Interviewer: The target is Mpal_0949, a UPF0179 protein from Methanosphaerula palustris. Its sequence is: MAEIKSKVTLIGAMLARPGLEFIYEGELPACEQCKVRKACNNLKVGRKYRVLSIRATVHGCSVHLNGACAVEIVESPMVGLIKADLAIANSRILPDLSCTQSECKSYPLCHPDGVVSGERYMVSEVLGNAPDHCDKGRSLKLVELLPI

The starting binder is a nanobody: DVQLVESGGGLVQAGGSLRLSCAASGFYFLLDYMYWGRQAPGKGREWVSGIGNYRDTTAYASSVKGRFTISRDNAKNTLYLQMNNLKPEDTALYYCARVISSFYDAIDYWGQGTQVTVSS

Computed backbone of the complex, before any changes:
């Protein structure tokens, strides 16, 4: 049973698209004088979120092109490839980001956005087999990862 | 090279159905937010339906909700739009799009589109 813990935040209007995911990167110095600063900056830096719905409120913003828009969001897992023998739901793993085959078709899944070298993650779900063959012959599974 | 190639448009009578396809290449389809948009003669571009990568989260413009269904097949790198109960106001150039975003900016890449014409 999935736990949904939604909240409302302000994000750039260009990102306010239902289903779109982003990684929150924190506030900028320009945000210090903003009347809605706390509503824009109520997320955890480095975490991934997904837009659930758009509220029709647009605010002027010196940081976001076309202003900021209120949205309902939820934290979303990263999706990546790990060795098949580590792909166990609810286990904790240290993702192996050492592969340097940057032209490999699977490279973006072996180096998922938001996953930090040296950090541990929980395998929240095993999604299935890798969509492409690993150029190094590894047996990989596609998983969802959450920060610990 | 990123390529998005739409197909499946045509002339159809009101009440009819069409299924649009968007063949995607040059990027890893599974990871990206994608959408269908349309542009009717004399009007601006209108977002129609989007699909996110997390469990195929879908959303629809109010004008098409209940009539259109977005889907994708990650094995075939293909995005679909099933359009049912078509109306003359659905006449437009339909295009698929891929969004690349950072927290501060978004860039849309879209195809050339496929024409849908609904006669009364």
């Amino acid at each position: 049973m999935a736990e949904i813990k939604s909240k409302v935040t302000l994000i750039g209007a260009m990102l306010a698209r239902p289903g779109l995911e982003f990684i929150y990167e924190g506030e900028l110095p320009a945000c210090e004088q903003c009347k809605v600063r706390k509503a824009c900056n109520n997320l955890k830096v480095g975490r991934k979120y997904r837009v659930l719905s758009i509220r029709a409120t647009v605010h002027g913003c010196s940081v976001h092109l076309n202003g900021a828009c209120a949205v309902e969001i939820v934290e979303s897992p990263m999706v990546g490839l790990i060795k098949a023998d580590l792909a166990i739901a609810n286990s904790r793993i240290l993702p192996d980001l050492s592969c340097t085959q940057s032209e490999c078709k699977s490279y973006p899944l072996c180096h998922p956005d938001g996953v930090v070298s040296g950090e541990r993650y929980m395998v929240s779900e095993v999604l299935g087999n890798a969509p492409d063959h690993c150029d190094k012959g590894r047996s990989l599974k596609l998983v969802e990862l959450l920060p610990i | 090279d990123v390529q998005l190639v739409e197909s499946g448009g045509g002339l159809v009578q009101a009440g009819g159905s069409l299924r649009l396809s968007c063949a995607a290449s040059g990027f890893y389809f599974l990871l990206d937010y994608m959408y269908w948009g349309r542009q009717a003669p004399g009007k601006g571009r209108e977002w129609v339906s989007g699909i996110g990568n997390y469990r195929d989260t879908t959303a629809y413009a109010s004008s098409v909700k209940g009539r259109f269904t977005i889907s994708r097949d990650n094995a075939k790198n293909t995005l679909y739009l099933q359009m049912n109960n078509l109306k003359p106001e659905d006449t437009a150039l339909y295009y698929c799009a891929r969004v690349i975003s950072s927290f501060y900016d978004a860039i849309d890449y879209w195809g050339q589109g496929t024409q849908v014409t609904v006669s009364s």

What is the site like?

Designer: It combines hydrophobic side chains, exposed backbone and scattered charges. Numbering is sequential along each chain, with no antibody scheme. The binder's CDR1 loop lies against target L109 and the stretch from R17 to L20. CDR2 faces target R50, E125 and E144, while CDR3 covers target M14, F22, Y24 and their neighbours. These structures and binding effects may be plausible, but all are computed and none is measured.

Interviewer: What happens with Y54L and A59W together in CDR2?

Designer: Computed binding goes down, so the starting design remains the incumbent, the best so far. Binder Y54 rests against target R50, P77 and E144; leucine trades R50 for V79. Binder W59 meets target P18 just as alanine does, and binder R55 loses its salt bridge to target E125. The tyrosine may suit its partly charged surroundings better, but either substitution could be responsible.

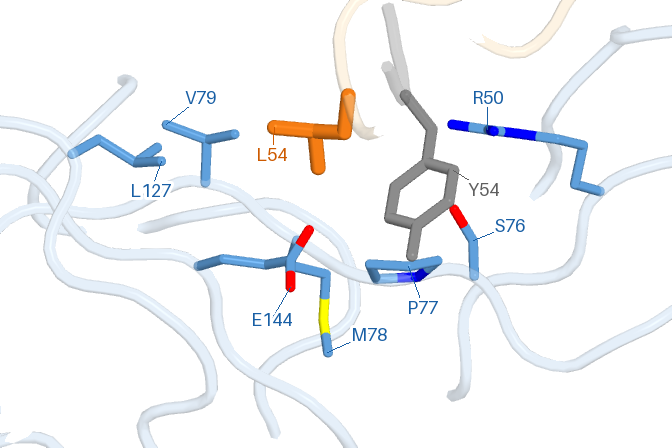
Y54L, with the old side chain gray, the new one orange and target residues, including R50, P77, V79 and E144, blue. In every panel, a dashed line is a polar contact in that particular model; the text follows the consensus of the predictions, so the two can differ.

Interviewer: And F103Y, in CDR3?

Designer: F103Y is predicted to strengthen binding, and this mutant becomes the incumbent. Both rings sit against target F22, Y24, E25 and H64. A hydroxyl could suit the polar edge of this aromatic patch, but no new hydrogen bond appears, and the contacts do not explain the gain.

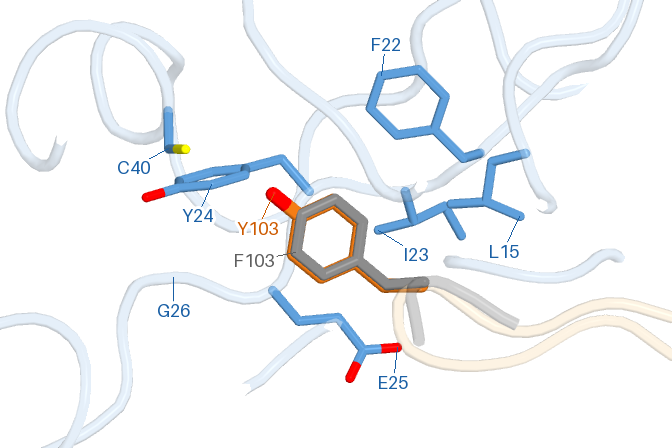
F103Y beside target F22, Y24 and E25.

Interviewer: With Y103 in place, what does S101A do?

Designer: Computed binding stays about level, and serine remains. Binder S101 only grazes target L15, L20 and E21, and alanine grazes just L15, so the hydroxyl seems to contribute little here.

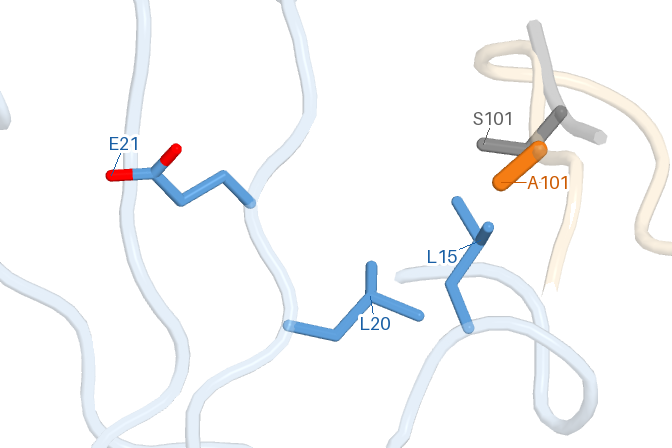
S101A near target L15, L20 and E21.

Interviewer: What about T57E?

Designer: This mutant is expected to bind about as well as the incumbent and is not kept. Threonine touches target G19, whereas glutamate forms a salt bridge with target R50. However, binder R55 now sits near that same positive charge, and binder Y33 loses its hydrogen bond to the target's P18 backbone. These changes may cancel out.

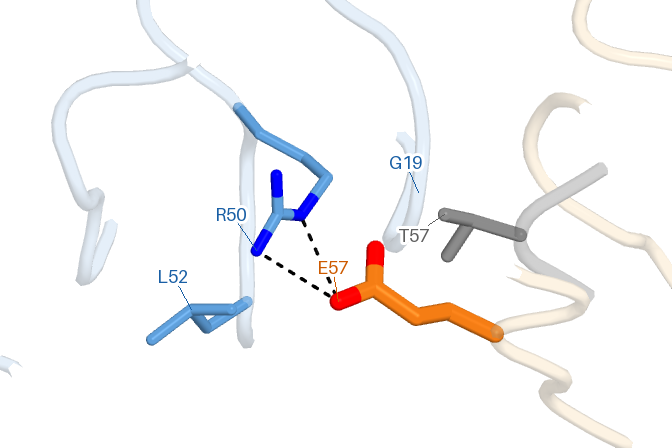
T57E with target G19, R50 and L52.

Interviewer: How does A106P fare?

Designer: Computed binding goes up, and P106 joins Y103 in the incumbent. Alanine contacts target M14, while proline reaches L15 too. Nearby, binder Y103 also meets target L15, and binder S101 settles against target L20 and hydrogen-bonds to the E21 backbone, though binder Y54 and V99 lose some contact. Proline's ring plausibly adds hydrophobic surface while steadying CDR3.

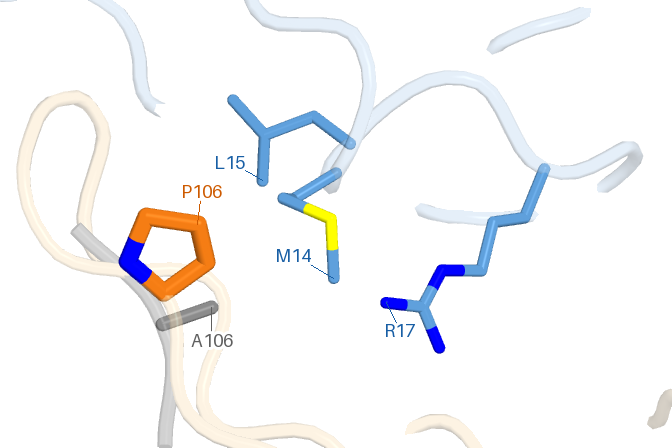
A106P beside target M14, L15 and R17.

Interviewer: Back in CDR2, what does R55Q do?

Designer: It is predicted to leave binding about unchanged, so arginine stays. Binder R55 forms salt bridges with target E125 and E144, while glutamine has no lasting contact. Such bridges may be worth little when water competes for the charges, or new CDR1 contacts with target V79, P131 and L142 may compensate.

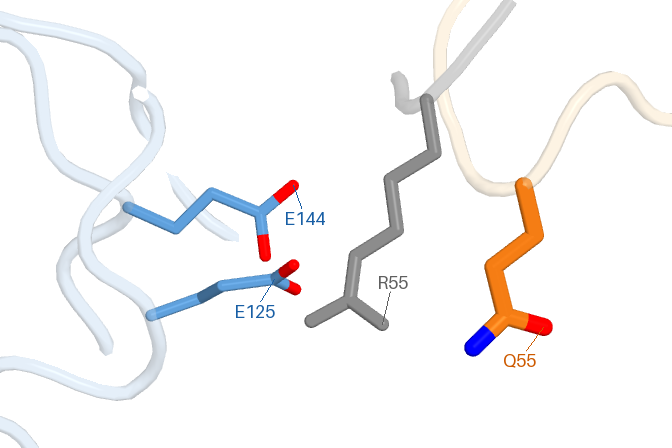
R55Q with target E125 and E144.

Interviewer: What if Y103F restores the original ring?

Designer: Computed binding hardly moves, and the incumbent keeps tyrosine. Either ring lies against target L15, F22, Y24, E25 and H64. The hydroxyl's earlier advantage does not show now that binder P106 is present, and the contacts do not say why.

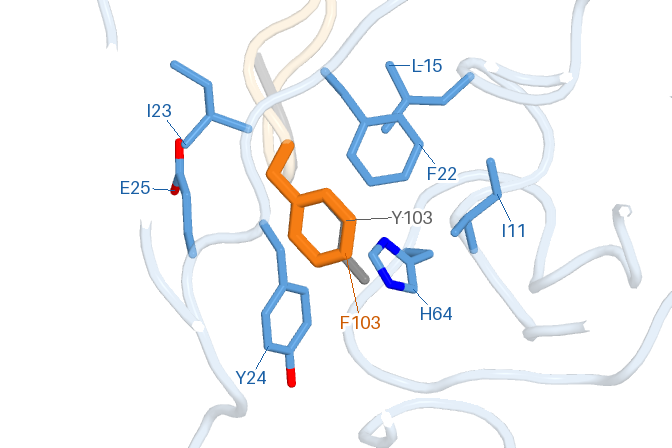
Y103F among target L15, F22, Y24, E25 and H64.

Interviewer: And R55N combined with Y103W?

Designer: That mutant is expected to be a weaker binder and is dropped. Asparagine gives up the salt bridges to target E125 and E144, and binder Y54 shifts from target R50 and P77 to V79 and L142. Tryptophan retains tyrosine's contacts and adds target I11. Since R55Q loses the same bridges harmlessly, the bulkier ring is a suspect, but neither substitution appears alone.

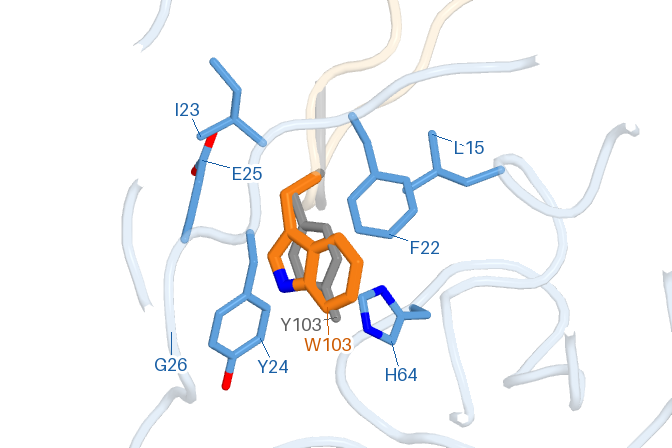
Y103W among target L15, F22, Y24 and H64.

Interviewer: How does S101A behave alongside P106?

Designer: Predicted binding is again much the same, so serine stays. This time alanine removes a hydrogen bond to the target's E21 backbone while preserving contact with L20. That bond seems dispensable, although a new one between binder Y35 and target R17 may offset its loss.

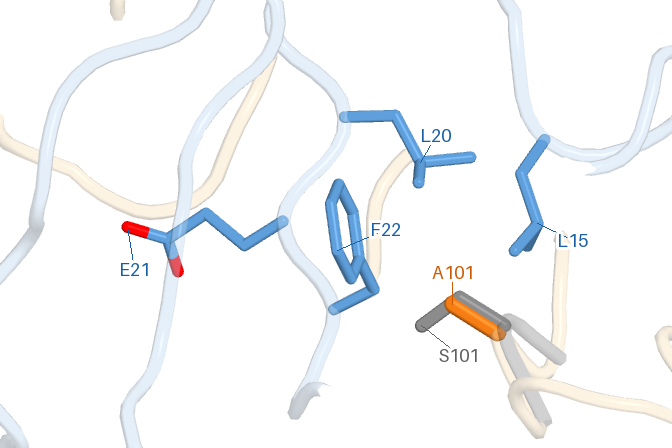
S101A with target L15, L20, E21 and F22.

Interviewer: What about S102N with P106A?

Designer: Computed binding goes down sharply, and the incumbent stands. Beforehand, binder S102 brushes target L15 and E25, and binder P106 covers target M14 and L15. The mutant cannot be placed reliably on the target, so there are no new contacts to interpret. Removing proline probably costs something, but earlier designs manage with alanine, so asparagine or the combination may matter too.

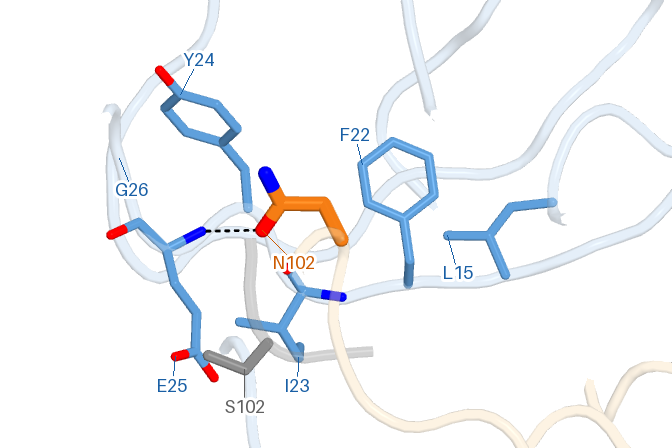
S102N near target L15, F22 and E25, with the old binder laid onto the new pose.

Interviewer: What does Y103M do?

Designer: It is predicted to weaken binding, so tyrosine remains. Methionine still reaches target Y24 and E25 but lets go of L15, F22 and H64. A slim, flexible chain apparently cannot cover this patch as a flat ring does.

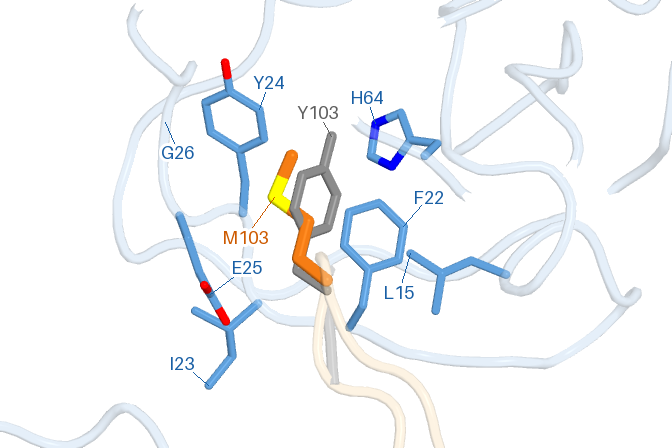
Y103M among target L15, F22, Y24, E25 and H64.

Interviewer: And R55Y?

Designer: Computed binding holds roughly steady, and the substitution is not adopted. In place of arginine's salt bridges, tyrosine leans on target V79 and hydrogen-bonds to E144, while neighbouring contacts rearrange. Together with R55Q, this suggests that the position does not require a positive charge.

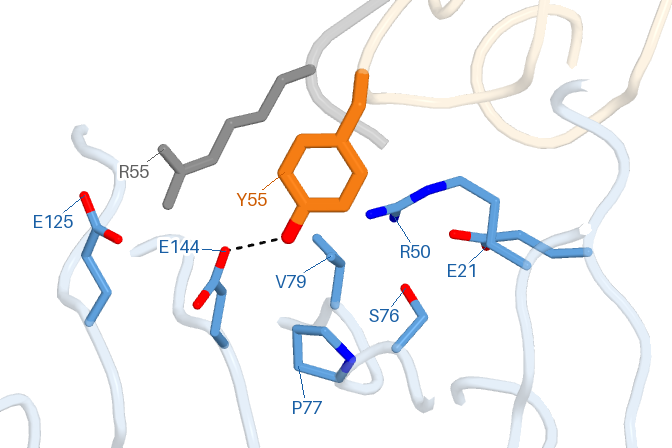
R55Y near target V79, E125 and E144.

Interviewer: What comes of pairing L30F with S101A?

Designer: This mutant is expected to be a stronger binder, and both substitutions enter the incumbent. In CDR1, L30 only skims target L109, whereas phenylalanine sits against both L109 and L142. Binder Y28 and L31 also pick up target P131 and V79, respectively. Binder A101 keeps target L20 but loses the bond to the E21 backbone. Because S101A alone is neutral, fuller hydrophobic packing by F30 is the likelier explanation, though no mutant isolates it.

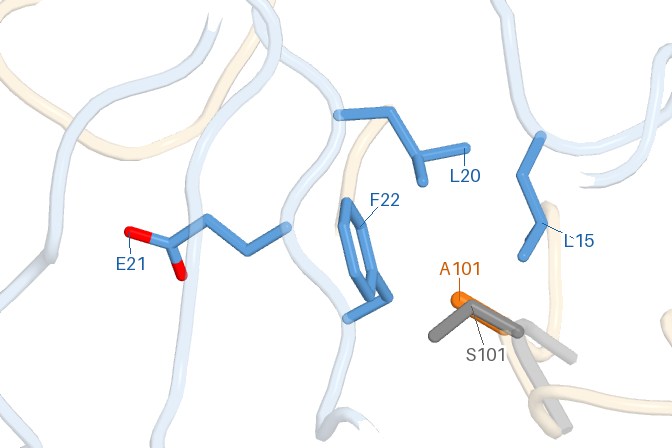
S101A beside target L20, E21 and F22.

Interviewer: From there, what does I100V change?

Designer: Predicted binding is essentially unaffected, and isoleucine stays. Neither side chain has a persistent contact with the target, which may be why trimming it matters little. Elsewhere, CDR1 gains some contacts and binder R55 loses its bridge to target E125.

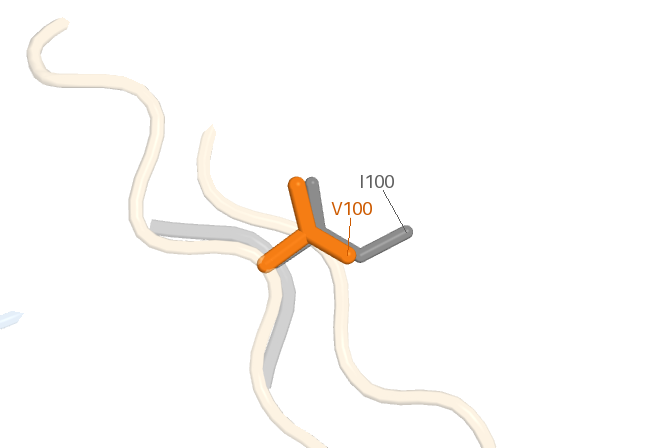
I100V, with no target residue close enough to be drawn.

Interviewer: How about N53D with P106A?

Designer: The pair is predicted to weaken binding and is set aside. Binder N53 lightly touches target G19 and E21; aspartate bridges to target R50 but also brings its negative charge close to E21. Alanine at 106 keeps target M14 and loses L15, and binder F30 and L31 both leave target L109. A cost from removing proline fits the earlier A106P result, but charge repulsion could contribute too.

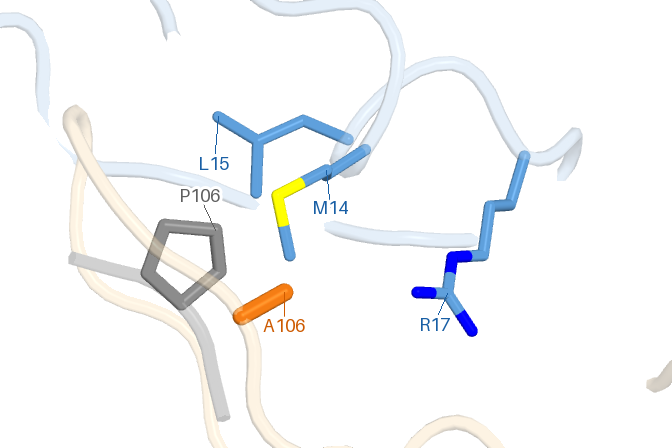
P106A beside target M14, L15 and R17.

Interviewer: And T57D with S102D?

Designer: Computed binding is about the same, so neither is carried forward. Binder D57 exchanges threonine's contact with target G19 for a salt bridge to R50. Binder D102 puts a negative charge beside target E25, which serine only brushes. Attraction and repulsion may balance, or both may be small, since T57E also reaches R50 without benefit.

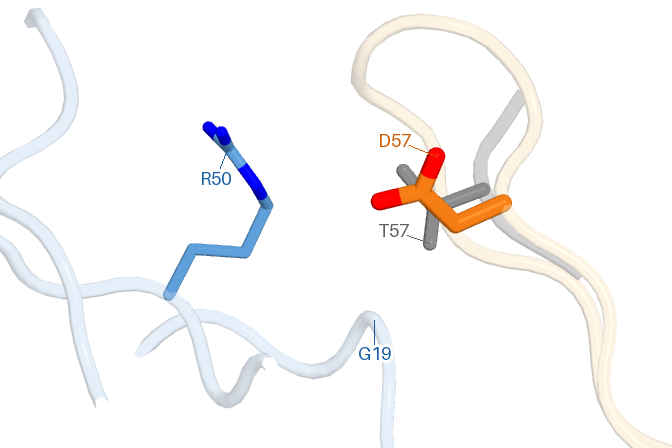
T57D with target G19 and R50.

Interviewer: What does P106V do?

Designer: The mutant is expected to be a comparable binder, and proline stays. Valine touches both target M14 and L15, as proline does and alanine does not. This suggests that covering those hydrophobic residues matters more than proline's particular backbone constraint.

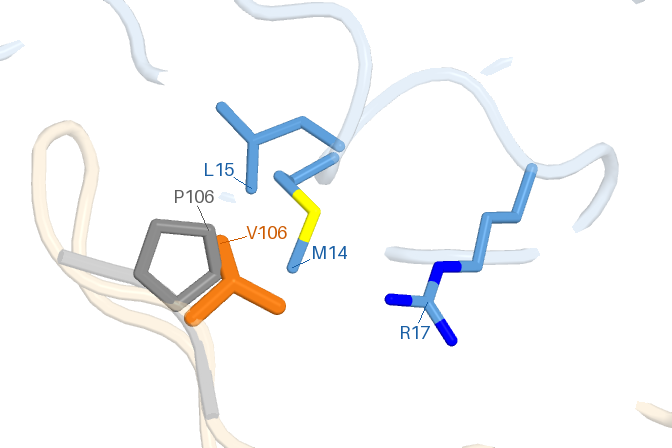
P106V beside target M14, L15 and R17.

Interviewer: And Y33V, in CDR1?

Designer: Computed binding goes down, and tyrosine is retained. Binder Y33 spans target R17, G19 and L20, while the shorter valine misses R17. Binder F30 and L31 also lose target L109, so the large ring may both cover its own patch and help position the loop.

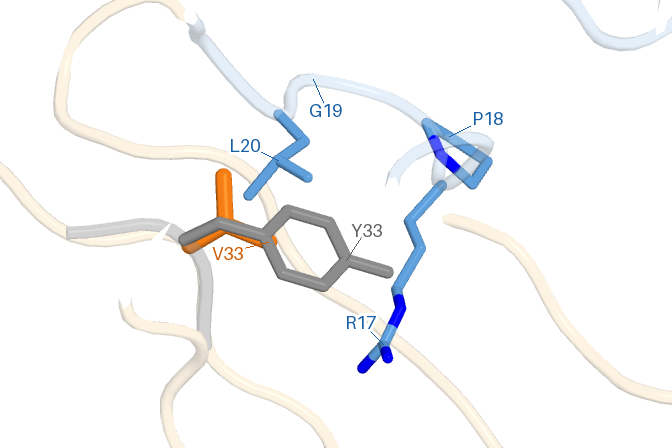
Y33V with target R17, P18, G19 and L20.

Interviewer: Which design is best overall?

Designer: The incumbent carrying L30F, S101A, F103Y and A106P. It is expected to be a far stronger binder than the starting nanobody, and its interface is predicted with confidence. Its sequence is: DVQLVESGGGLVQAGGSLRLSCAASGFYFFLDYMYWGRQAPGKGREWVSGIGNYRDTTAYASSVKGRFTISRDNAKNTLYLQMNNLKPEDTALYYCARVIASYYDPIDYWGQGTQVTVSS

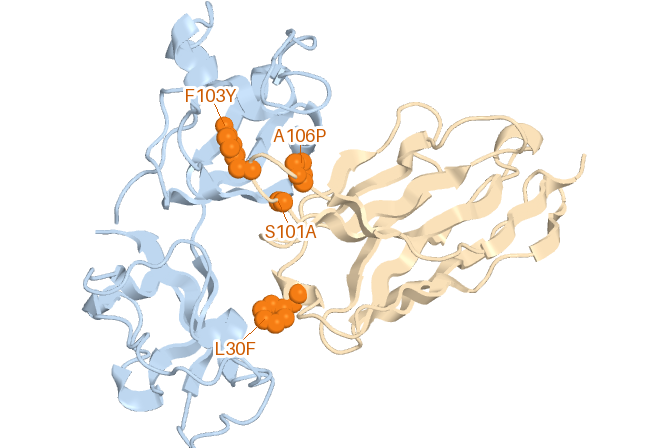
The whole final complex, with the target pale blue, the binder pale orange and the side chains that differ from the start as orange spheres.

Interviewer: So what does this target want from a binder?

Designer: The predictions favor well-fitted aromatic and hydrophobic side chains in CDR3 and CDR1. In CDR3, that means tyrosine or phenylalanine at 103 against target F22, Y24 and H64, and proline or valine at 106 across target M14 and L15. In CDR1, they favor tyrosine at 33 along target R17 to L20, and probably phenylalanine at 30 against target L109 and L142.

Binder Y28, L31, Y104 and D108 also line the modelled interface, the last pairing with target R17, but no substitution probes them. Binder positions 55, 57, 100 and 101 tolerate some change, and extra salt bridges to target R50 bring no predicted gain.

The predictions argue against methionine at 103, valine at 33 and alanine at 106. Y54L, A59W, R55N, Y103W, N53D and especially S102N also deserve caution, although each appears only in a pair, so its own effect is unknown.